Researcher: The target is transcription elongation factor GreA from Planctomycetota, perhaps a single domain of it, and the binder is a nanobody. Both chains are numbered sequentially from their first residue.
Target sequence: MHDIMPISQTGYDKLKEELSELEKEAVRVRQRVAEAREQGDLKENGEYIYGRQQLGFIEGRLAEIRGKLNFSKVIDCRQVSCDRADFGTVVTLCNLDNQQTVVYHLLGPYDADVVDNGISIKSPVGEALFGLAPGEKVEVNVPRGLIQYKLLDVKTADFS
Starting binder sequence: QVQLVESGGGLAKPGGSLRLSCVATGTDFFLSRRGWYRQAPGKDRELVAEITYIGKTNYADSVKGRFTISRDDAKNAVYLQMSDLKSEDTAVYYCNIRKSFLDSDSGKGYNYWGQGTRVTVSS

Predicted structure:
């Protein structure tokens, strides 16, 4: 059973590019492993062992990326409603403990890193904010304790 | 062609339990918010419980601790487990499914309602 999660076009394209590059690297490494296997024992055991380890890491990452692509749906962030915090919105928060403001892009679990201030809707802060309207408050349990936020504003993101 | 089919309503005693089910067909329900609303005679329709596509739940204060919403995405279904039923829970219960995203076919989000299932709680 798998949950489908939203992803930005930017995040989806980034994953596809990474997949393509890793597939090319896997081909190169497989060829080096095959060549090392054909050589003599003394020198080639190290090259063969290293190549097999490298291929294992590449294949693991390939499986992970393919999973993310399969269990995501591309959403145009510019078309998302911003009456409530949701994927594809930009939220302005007030930390009620110190009165400082912070701005986050709410993104999916697979593309939160496409912008510097991106957070996943599956993170502790993201989950707490999800569905809130401006003016509403929330308490978030993070590793350093409880933080209270007030949601000041929700805007549609300016990228896809 | 979208169809929401509720089931599981009926007569219950105070303190009893019922489980409502809603199964949707005819559209893609990924990334949807699902919920149950109710309408008692002479009153406005009110939210009972909802669950977002990330799994976050929201309950009316009158049902907190007594009702539990859940979902089964593989079956396009949402459920309401009703426990410790009270006479004030008597109402027609409606399944609701909505999205806030623009759908490529519609150009807007969508909001669908079932036909309702009656719950009566009486001694």
């Amino acid at each position: 059973m798998h949950d489908i999660m939203p992803i930005s076009q930017t995040g989806y394209d980034k994953l596809k590019e990474e997949l393509s590059e890793l597939e090319k690297e896997a081909v190169r490494v497989r060829q080096r492993v095959a060549e090392a296997r054909e050589q003599g024992d003394l020198k080639e055991n190290g090259e063969y062992i290293y190549g097999r380890q490298q291929l294992g890491f590449i294949e693991g990452r390939l499986a992970e990326i393919r999973g993310k692509l399969n269990f995501s749906k591309v959403i145009d962030c510019r078309q998302v409603s911003c009456d409530r915090a949701d994927f594809g919105t930009v939220v302005t928060l007030c930390n009620l403990d110190n009165q400082q403001t912070v701005v986050y892009h709410l993104l999916g679990p697979y593309d939160a890193d496409v912008v510097d201030n991106g957070i996943s809707i599956k993170s502790p802060v993201g989950e707490a904010l999800f569905g809130l309207a401006p003016g509403e408050k929330v308490e978030v349990n993070v590793p350093r304790g409880l933080i209270q936020y007030k949601l000041l504003d929700v805007k549609t993101a300016d990228f896809s | 062609q979208v169809q929401l089919v509720e089931s599981g309503g009926g007569l219950a005693k105070p303190g009893g339990s019922l489980r409502l089910s809603c199964v949707a067909t005819g559209t893609d329900f990924f990334l949807s918010r699902r919920g149950w609303y109710r309408q008692a005679p002479g009153k406005d329709r009110e939210l009972v419980a909802e669950i977002t596509y990330i799994g976050k739940t929201n309950y009316a204060d009158s049902v907190k601790g007594r009702f539990t919403i859940s979902r089964d995405d593989a079956k396009n279904a949402v459920y309401l487990q009703m426990s410790d039923l009270k006479s004030e829970d008597t109402a027609v219960y409606y399944c609701n499914i909505r999205k806030s995203f623009l759908d490529s076919d519609s150009g807007k989000g969508y909001n669908y309602w079932g036909q309702g299932t009656r719950v009566t709680v009486s001694s």
Where does the binder sit, and what holds it there?

Modeller: On a mostly loop-built surface of the target: I4, the strand residues M5, P6 and K73, the loop stretches I75, Q79 to S81 and R84 to F87, then I121 and the segment from E127 to L132. In CDR1, the binder's D28 forms a salt bridge with K73, F30 lies against I4, and L31 covers M5, P6, K73 and I75. In CDR2, T52, Y53 and I54 all touch F130, Y53 also hydrogen-bonds to D86, and the K56 side chain bonds to the backbone of E127, A128 and F130. In CDR3, S100 hydrogen-bonds to D86, F101 packs against I75, V80 and F87, and L102 rests on Q79. Structures and effects on binding alike are a prediction model's reasonable guesses; none of them is measured.

Researcher: Take the double mutant I54V, K56I in CDR2 first. Does it help, hurt, or leave binding neutral?

Modeller: It hurts, with a large predicted loss, and the reference stays as it is. I54 packs on I121, K122, E127 and F130, and its backbone bonds to K122. With both changes the model no longer settles on a docked arrangement. Isoleucine at 56 cannot make lysine's side-chain hydrogen bonds, which may contribute, but the pair doesn't separate the two changes.

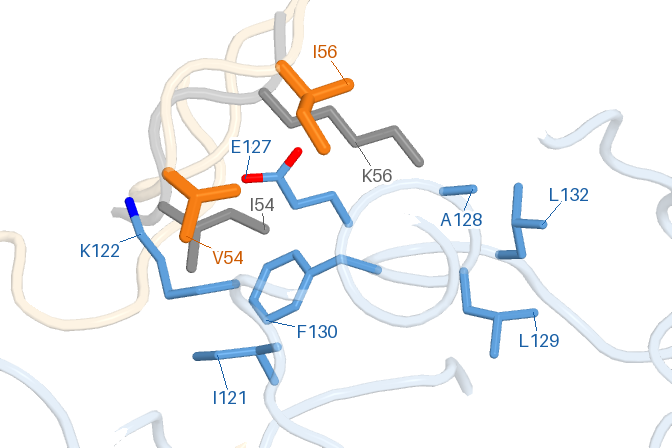
I54V and K56I near the target's I121, K122, E127, A128, L129, F130 and L132, with the old side chains gray, the new ones orange and the target's residues blue. Dashes in these pictures mark polar contacts in a single prediction; the discussion ignores those that don't recur across predictions.

Researcher: Does D28F, in CDR1, weaken or strengthen the binder's association with the target?

Modeller: It weakens it, by a wide margin in the prediction, so D28 stays. The aspartate's negative charge pairs with the target's K73. Phenylalanine has no charge to offer, a likely part of the problem, and no reliable docking is predicted for this mutant.

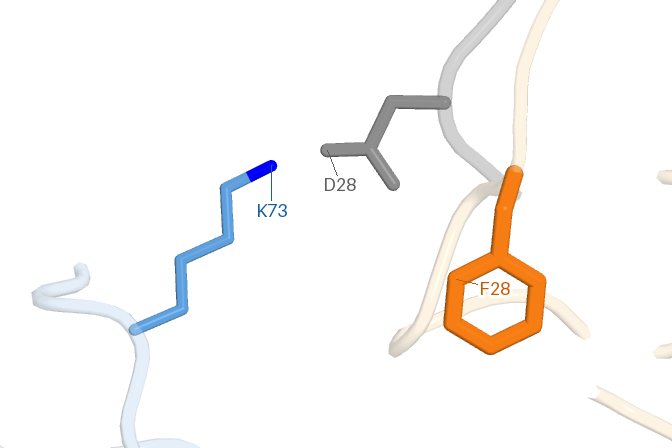
D28F beside the target's K73, with the mutant laid onto the earlier design's pose.

Researcher: Next is L31E, also in CDR1. Does it damage binding?

Modeller: It does; predicted binding suffers badly, and L31 is kept. The leucine sits against M5, P6, K73 and I75, a largely greasy patch. Glutamate puts a charge there, which probably costs more than any attraction to K73 returns. The model finds no dependable pose.

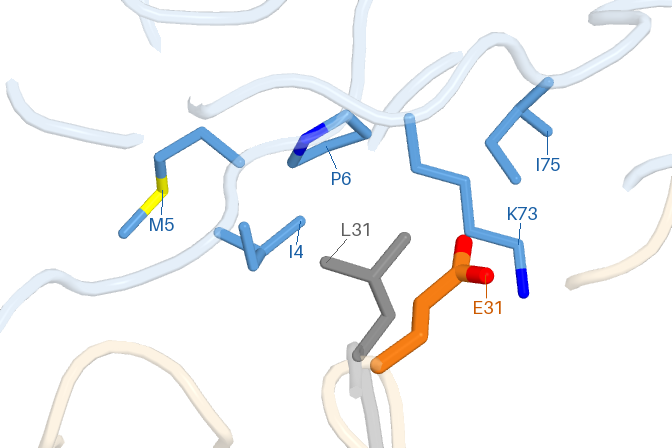
L31E against the target's I4, M5, P6, K73 and I75, with the mutant laid onto the earlier design's pose.

Researcher: Weaker or stronger: the binder with L31R and S100N?

Modeller: Weaker, and by a large predicted margin; neither change is carried forward. Arginine replaces the leucine on that same patch and brings a positive charge near K73, a plausible source of repulsion. Asparagine replaces the CDR3 serine that bonds to D86. The docking becomes uncertain, and the two effects can't be told apart.

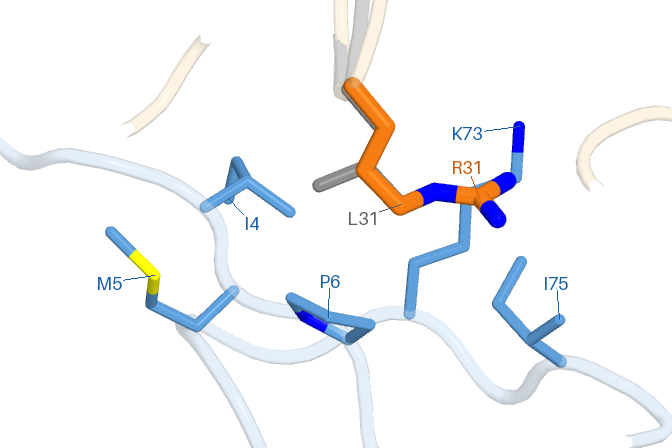
L31R by the target's I4, M5, P6, K73 and I75, with the mutant laid onto the earlier design's pose.

Researcher: How does the pair L31G and F101Y look for binding?

Modeller: Poor; predicted binding deteriorates sharply, and the reference is unchanged. Glycine removes the whole side chain that covers M5, P6, K73 and I75, so lost packing is a reasonable suspicion. F101 packs on I75, V80 and F87, and tyrosine adds a polar hydroxyl there. With no trustworthy pose, the share of each change is unknown.

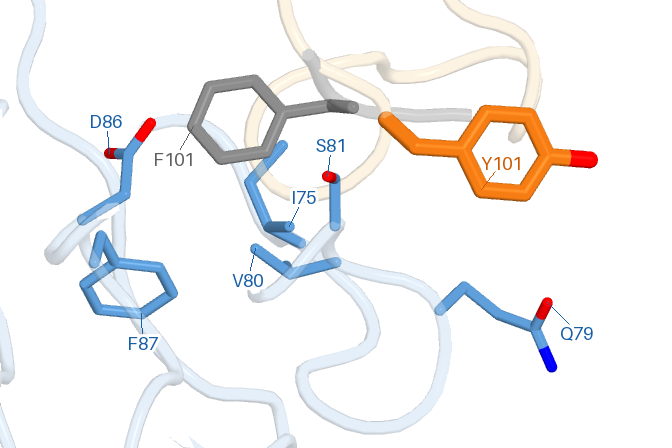
F101Y near the target's I75, Q79, V80, S81, D86 and F87, with the mutant laid onto the earlier design's pose.

Researcher: True or false: relative to the reference, L102R in CDR3 would favor binding to the target.

Modeller: True, the model predicts a plain improvement, and L102R joins the reference. L102 packs on the target's Q79; R102 instead pairs with Q79 backbone to backbone. L31 loses its touch on M5 along the way. A polar, charged side chain may suit this spot beside a glutamine better than a greasy one, though the contacts alone don't account for the gain.

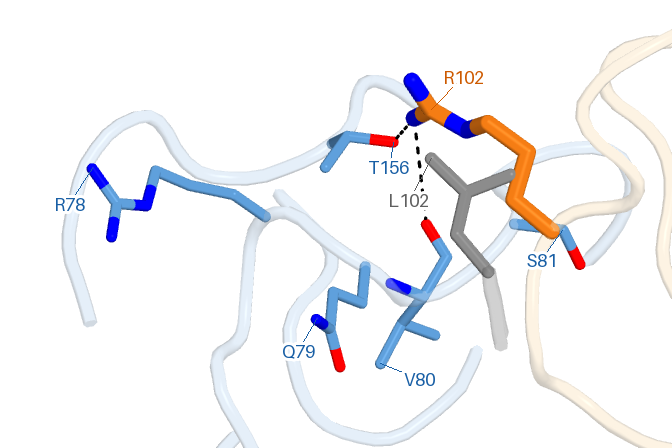
L102R near the target's R78, Q79, V80, S81 and T156, with the old binder laid onto the new pose.

Researcher: Now I54V by itself, on the reference carrying R102. Helps, hurts, or neutral?

Modeller: It hurts, and the predicted drop is large, so I54 remains. V54 keeps I121 and E127 but loses K122 and F130, along with the backbone bond to K122. The neighboring K56 also drops its bond to the backbone of F130. Valine is one carbon shorter, which may explain the thinner packing.

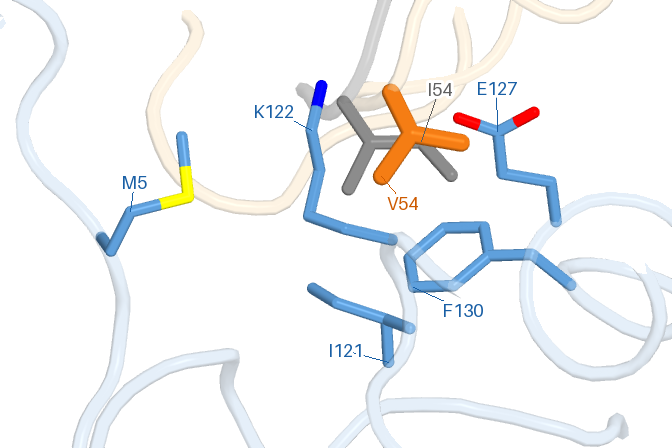
I54V beside the target's M5, I121, K122, E127 and F130.

Researcher: Does the T52N, Y53F mutant weaken or strengthen the association?

Modeller: It strengthens it, a plain gain by prediction, and both changes enter the reference. N52 still packs on F130, as T52 does. F53 keeps its packing on P6, I121 and F130 but gives up the tyrosine's hydrogen bond to D86. L31 picks up F87, and the binder's D73 no longer sits near D3, a target residue of like charge. The aromatic ring seems to matter more than the hydroxyl here, though the two changes arrive together.

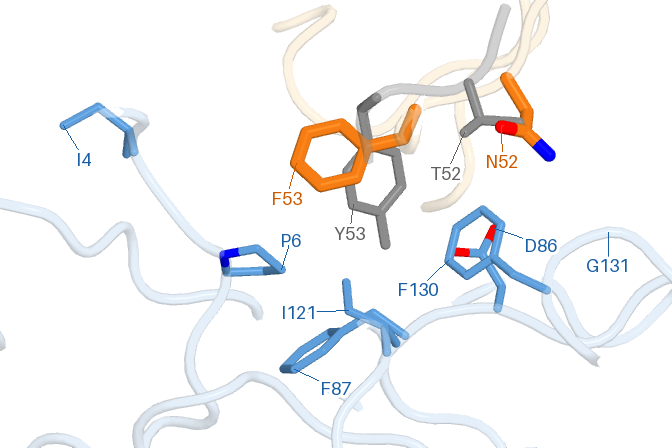
Y53F and T52N near the target's I4, P6, D86, F87, I121, F130 and G131.

Researcher: D28G and R33Y are both in CDR1. Does this mutant damage binding?

Modeller: It does; predicted binding falls a long way, and D28 and R33 stay. D28 holds its salt bridge with K73, which glycine can't make. R33 lies close to the target's R84, so two positive charges face each other, and tyrosine would remove that clash. The model still finds no convincing pose, and the pair doesn't show which change is responsible.

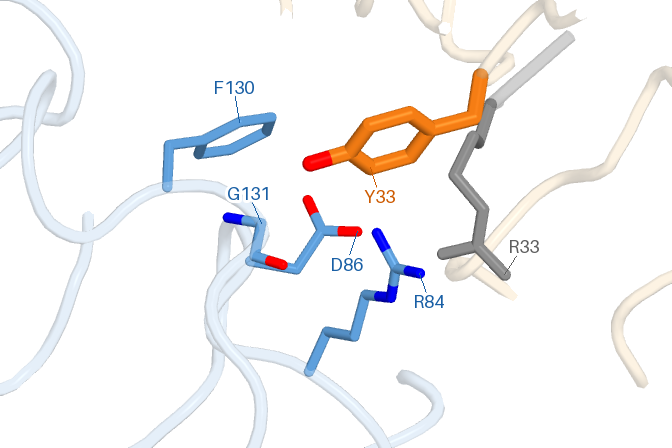
R33Y near the target's R84, D86, F130 and G131.

Researcher: Weaker or stronger: the binder with S100L and R102I?

Modeller: Weaker, with a large predicted loss, and the reference holds. S100 pairs with S81 backbone to backbone and hydrogen-bonds to D86; R102 has its backbone pairing with Q79. Two greasy side chains replace two polar ones. Leucine can't supply serine's bond to D86, a probable contributor, and the predicted docking is no longer reliable.

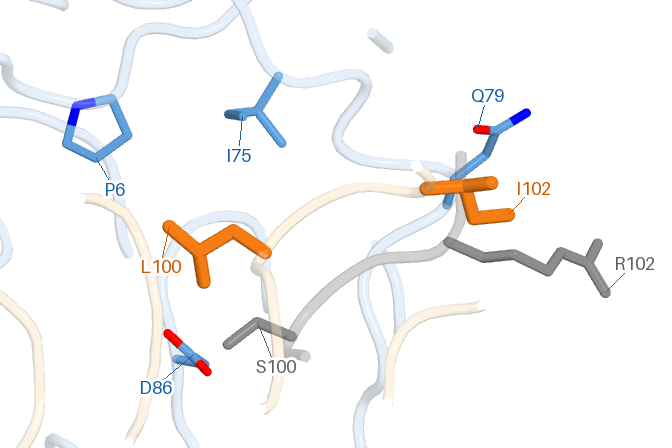
S100L and R102I near the target's P6, I75, Q79 and D86.

Researcher: How does F30P with L31M look?

Modeller: Poor; binding is predicted to deteriorate heavily, and neither change is kept. In the current reference F30 spreads over I4, M5, P6, K73 and I75, while L31 covers P6, I75 and F87. Proline lacks the large aromatic ring, so lost packing at 30 is the likelier trouble, but methionine's part is untested. No firm pose emerges.

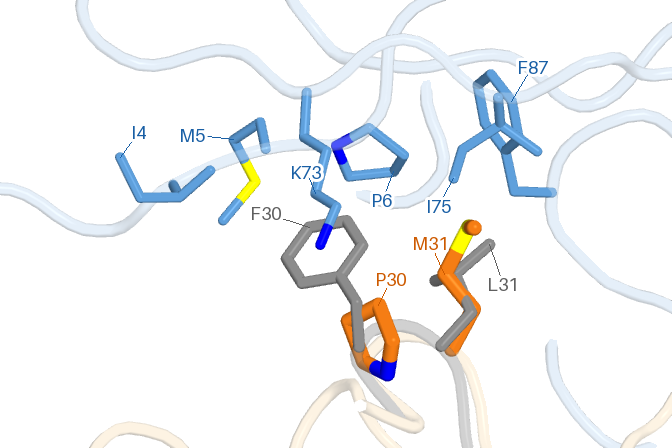
F30P and L31M against the target's I4, M5, P6, K73, I75 and F87, with the mutant laid onto the earlier design's pose.

Researcher: True or false: S100T, a single added methyl group, would favor binding over the reference.

Modeller: False; it would disfavor binding, and strongly, according to the model. S100 stays. T100 keeps the backbone pairing with S81 but only packs on D86, where serine hydrogen-bonds to it. Y110, elsewhere in CDR3, loses its bond to the backbone of Q79 and its packing on S81. The extra bulk may be what disturbs this tight spot.

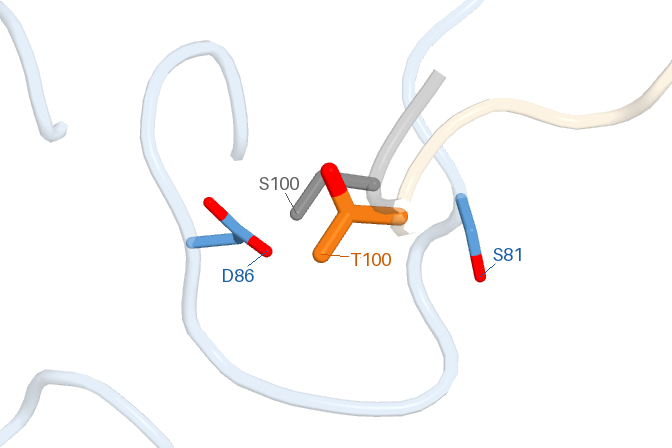
S100T beside the target's S81 and D86.

Researcher: R33Y again, this time with G109R in CDR3. Helps, hurts, or neutral?

Modeller: It helps, a plain predicted improvement, and both changes become part of the reference. Y33 packs on R84 and G131 and hydrogen-bonds to D86, where R33 only set like charge near R84. R109 makes just slight contact with S81, while G109 has no steady contact. There are costs: D28 loses its bridge to K73, R98 swaps a bridge to D83 for a position near the like-charged R84, and Y110 loses its bond to Q79. Relief of the charge clash at 33 is a fair inference, but G109R isn't tested apart from it.

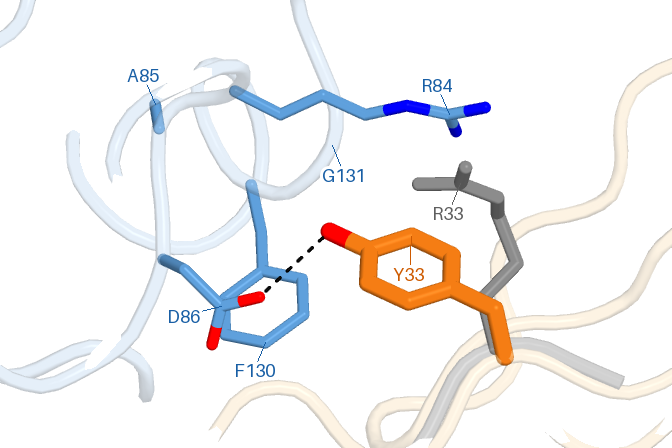
R33Y near the target's R84, A85, D86, F130 and G131.

Researcher: Does L31F with S100G weaken or strengthen the association?

Modeller: It weakens it, far below the reference in the prediction, so L31 and S100 stay. F31 packs on I4, M5, P6, K73 and I75, but F30 is displaced from M5, P6 and I75, and position 31 loses F87. G100 keeps a backbone pairing with S81 and loses the bond to D86. Phenylalanine's bulk may crowd its neighbor, and glycine has no side chain to bond with; the pair leaves their shares open.

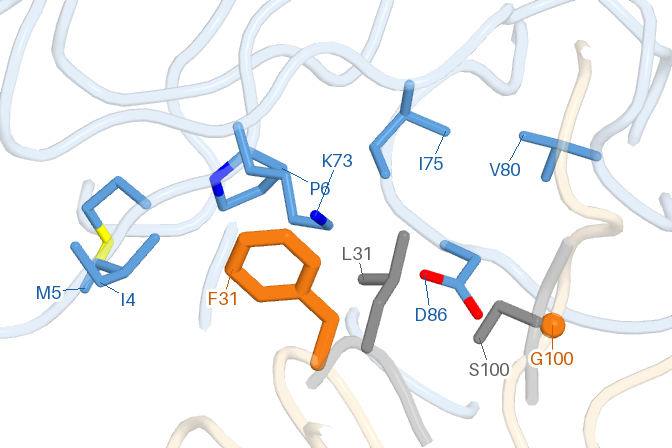
L31F and S100G near the target's I4, M5, P6, K73, I75, V80 and D86.

Researcher: Y33F removes one hydroxyl, and I54G comes with it. Does the pair damage binding?

Modeller: It does; predicted binding suffers greatly, and the reference keeps Y33 and I54. Phenylalanine can't make the tyrosine's hydrogen bond to D86, and glycine removes the side chain that packs on E127 and F130. Either loss could matter, and the model offers no settled pose to decide between them.

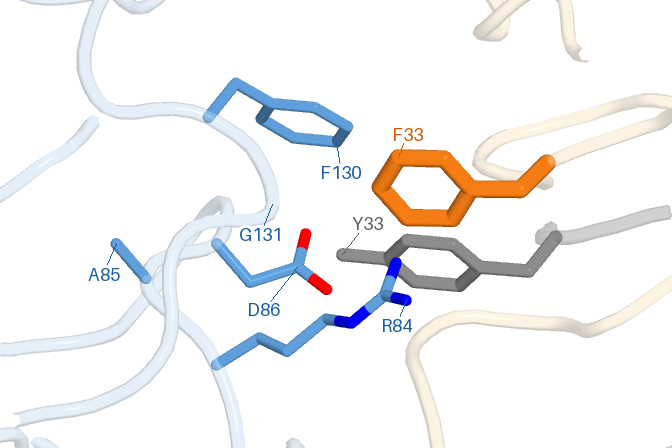
Y33F near the target's R84, A85, D86, F130 and G131.

Researcher: I54V once more, now on the reference with Y33, N52, F53, R102 and R109. Weaker or stronger?

Modeller: Neither; predicted binding is about the same, and the reference keeps I54. V54 holds E127 and F130 and also touches I121. Packing survives the smaller side chain here, unlike in the earlier background, which fits the different outcome.

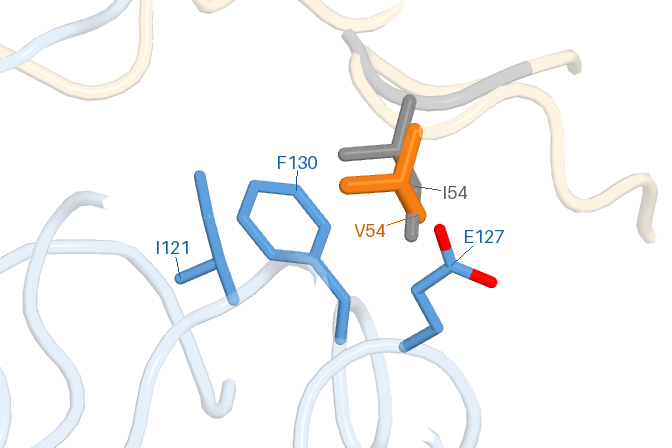
I54V beside the target's I121, E127 and F130.

Researcher: So which design is best overall?

Modeller: The reference carrying R33Y, T52N, Y53F, L102R and G109R, predicted to bind far better than the start.
Final binder sequence: QVQLVESGGGLAKPGGSLRLSCVATGTDFFLSYRGWYRQAPGKDRELVAEINFIGKTNYADSVKGRFTISRDDAKNAVYLQMSDLKSEDTAVYYCNIRKSFRDSDSGKRYNYWGQGTRVTVSS

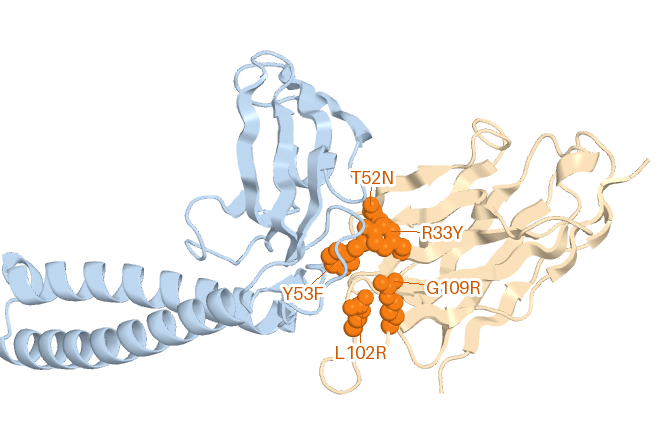
The whole final complex, with the target pale blue, the binder pale orange and the side chains that differ from the start shown as orange spheres.

Researcher: What does this target want from a binder?

Modeller: The predictions favor a greasy CDR1 edge: an aromatic at 30 and leucine at 31, over I4, M5, P6, I75 and F87. Charge at 31 is best avoided; glutamate fails there alone, while the other replacements fail only in company. At 33, tyrosine looks better than arginine beside R84 and D86, though its gain comes with G109R.

In CDR2, they favor an aromatic at 53 and a branched greasy residue at 54, against I121 and F130. Valine at 54 is tolerated only in the final background. Lysine at 56 is worth keeping for its bonds to the backbone of A128 and F130, though its one replacement is tested only in a pair.

In CDR3, serine at 100 is the clearest demand: even threonine alone is predicted to cost a lot. Arginine beats leucine at 102, and F101 should probably stay for I75 and V80. As for D28, phenylalanine is costly in the starting design, yet the final design does without the K73 bridge, so the charge there may matter less than it first appears.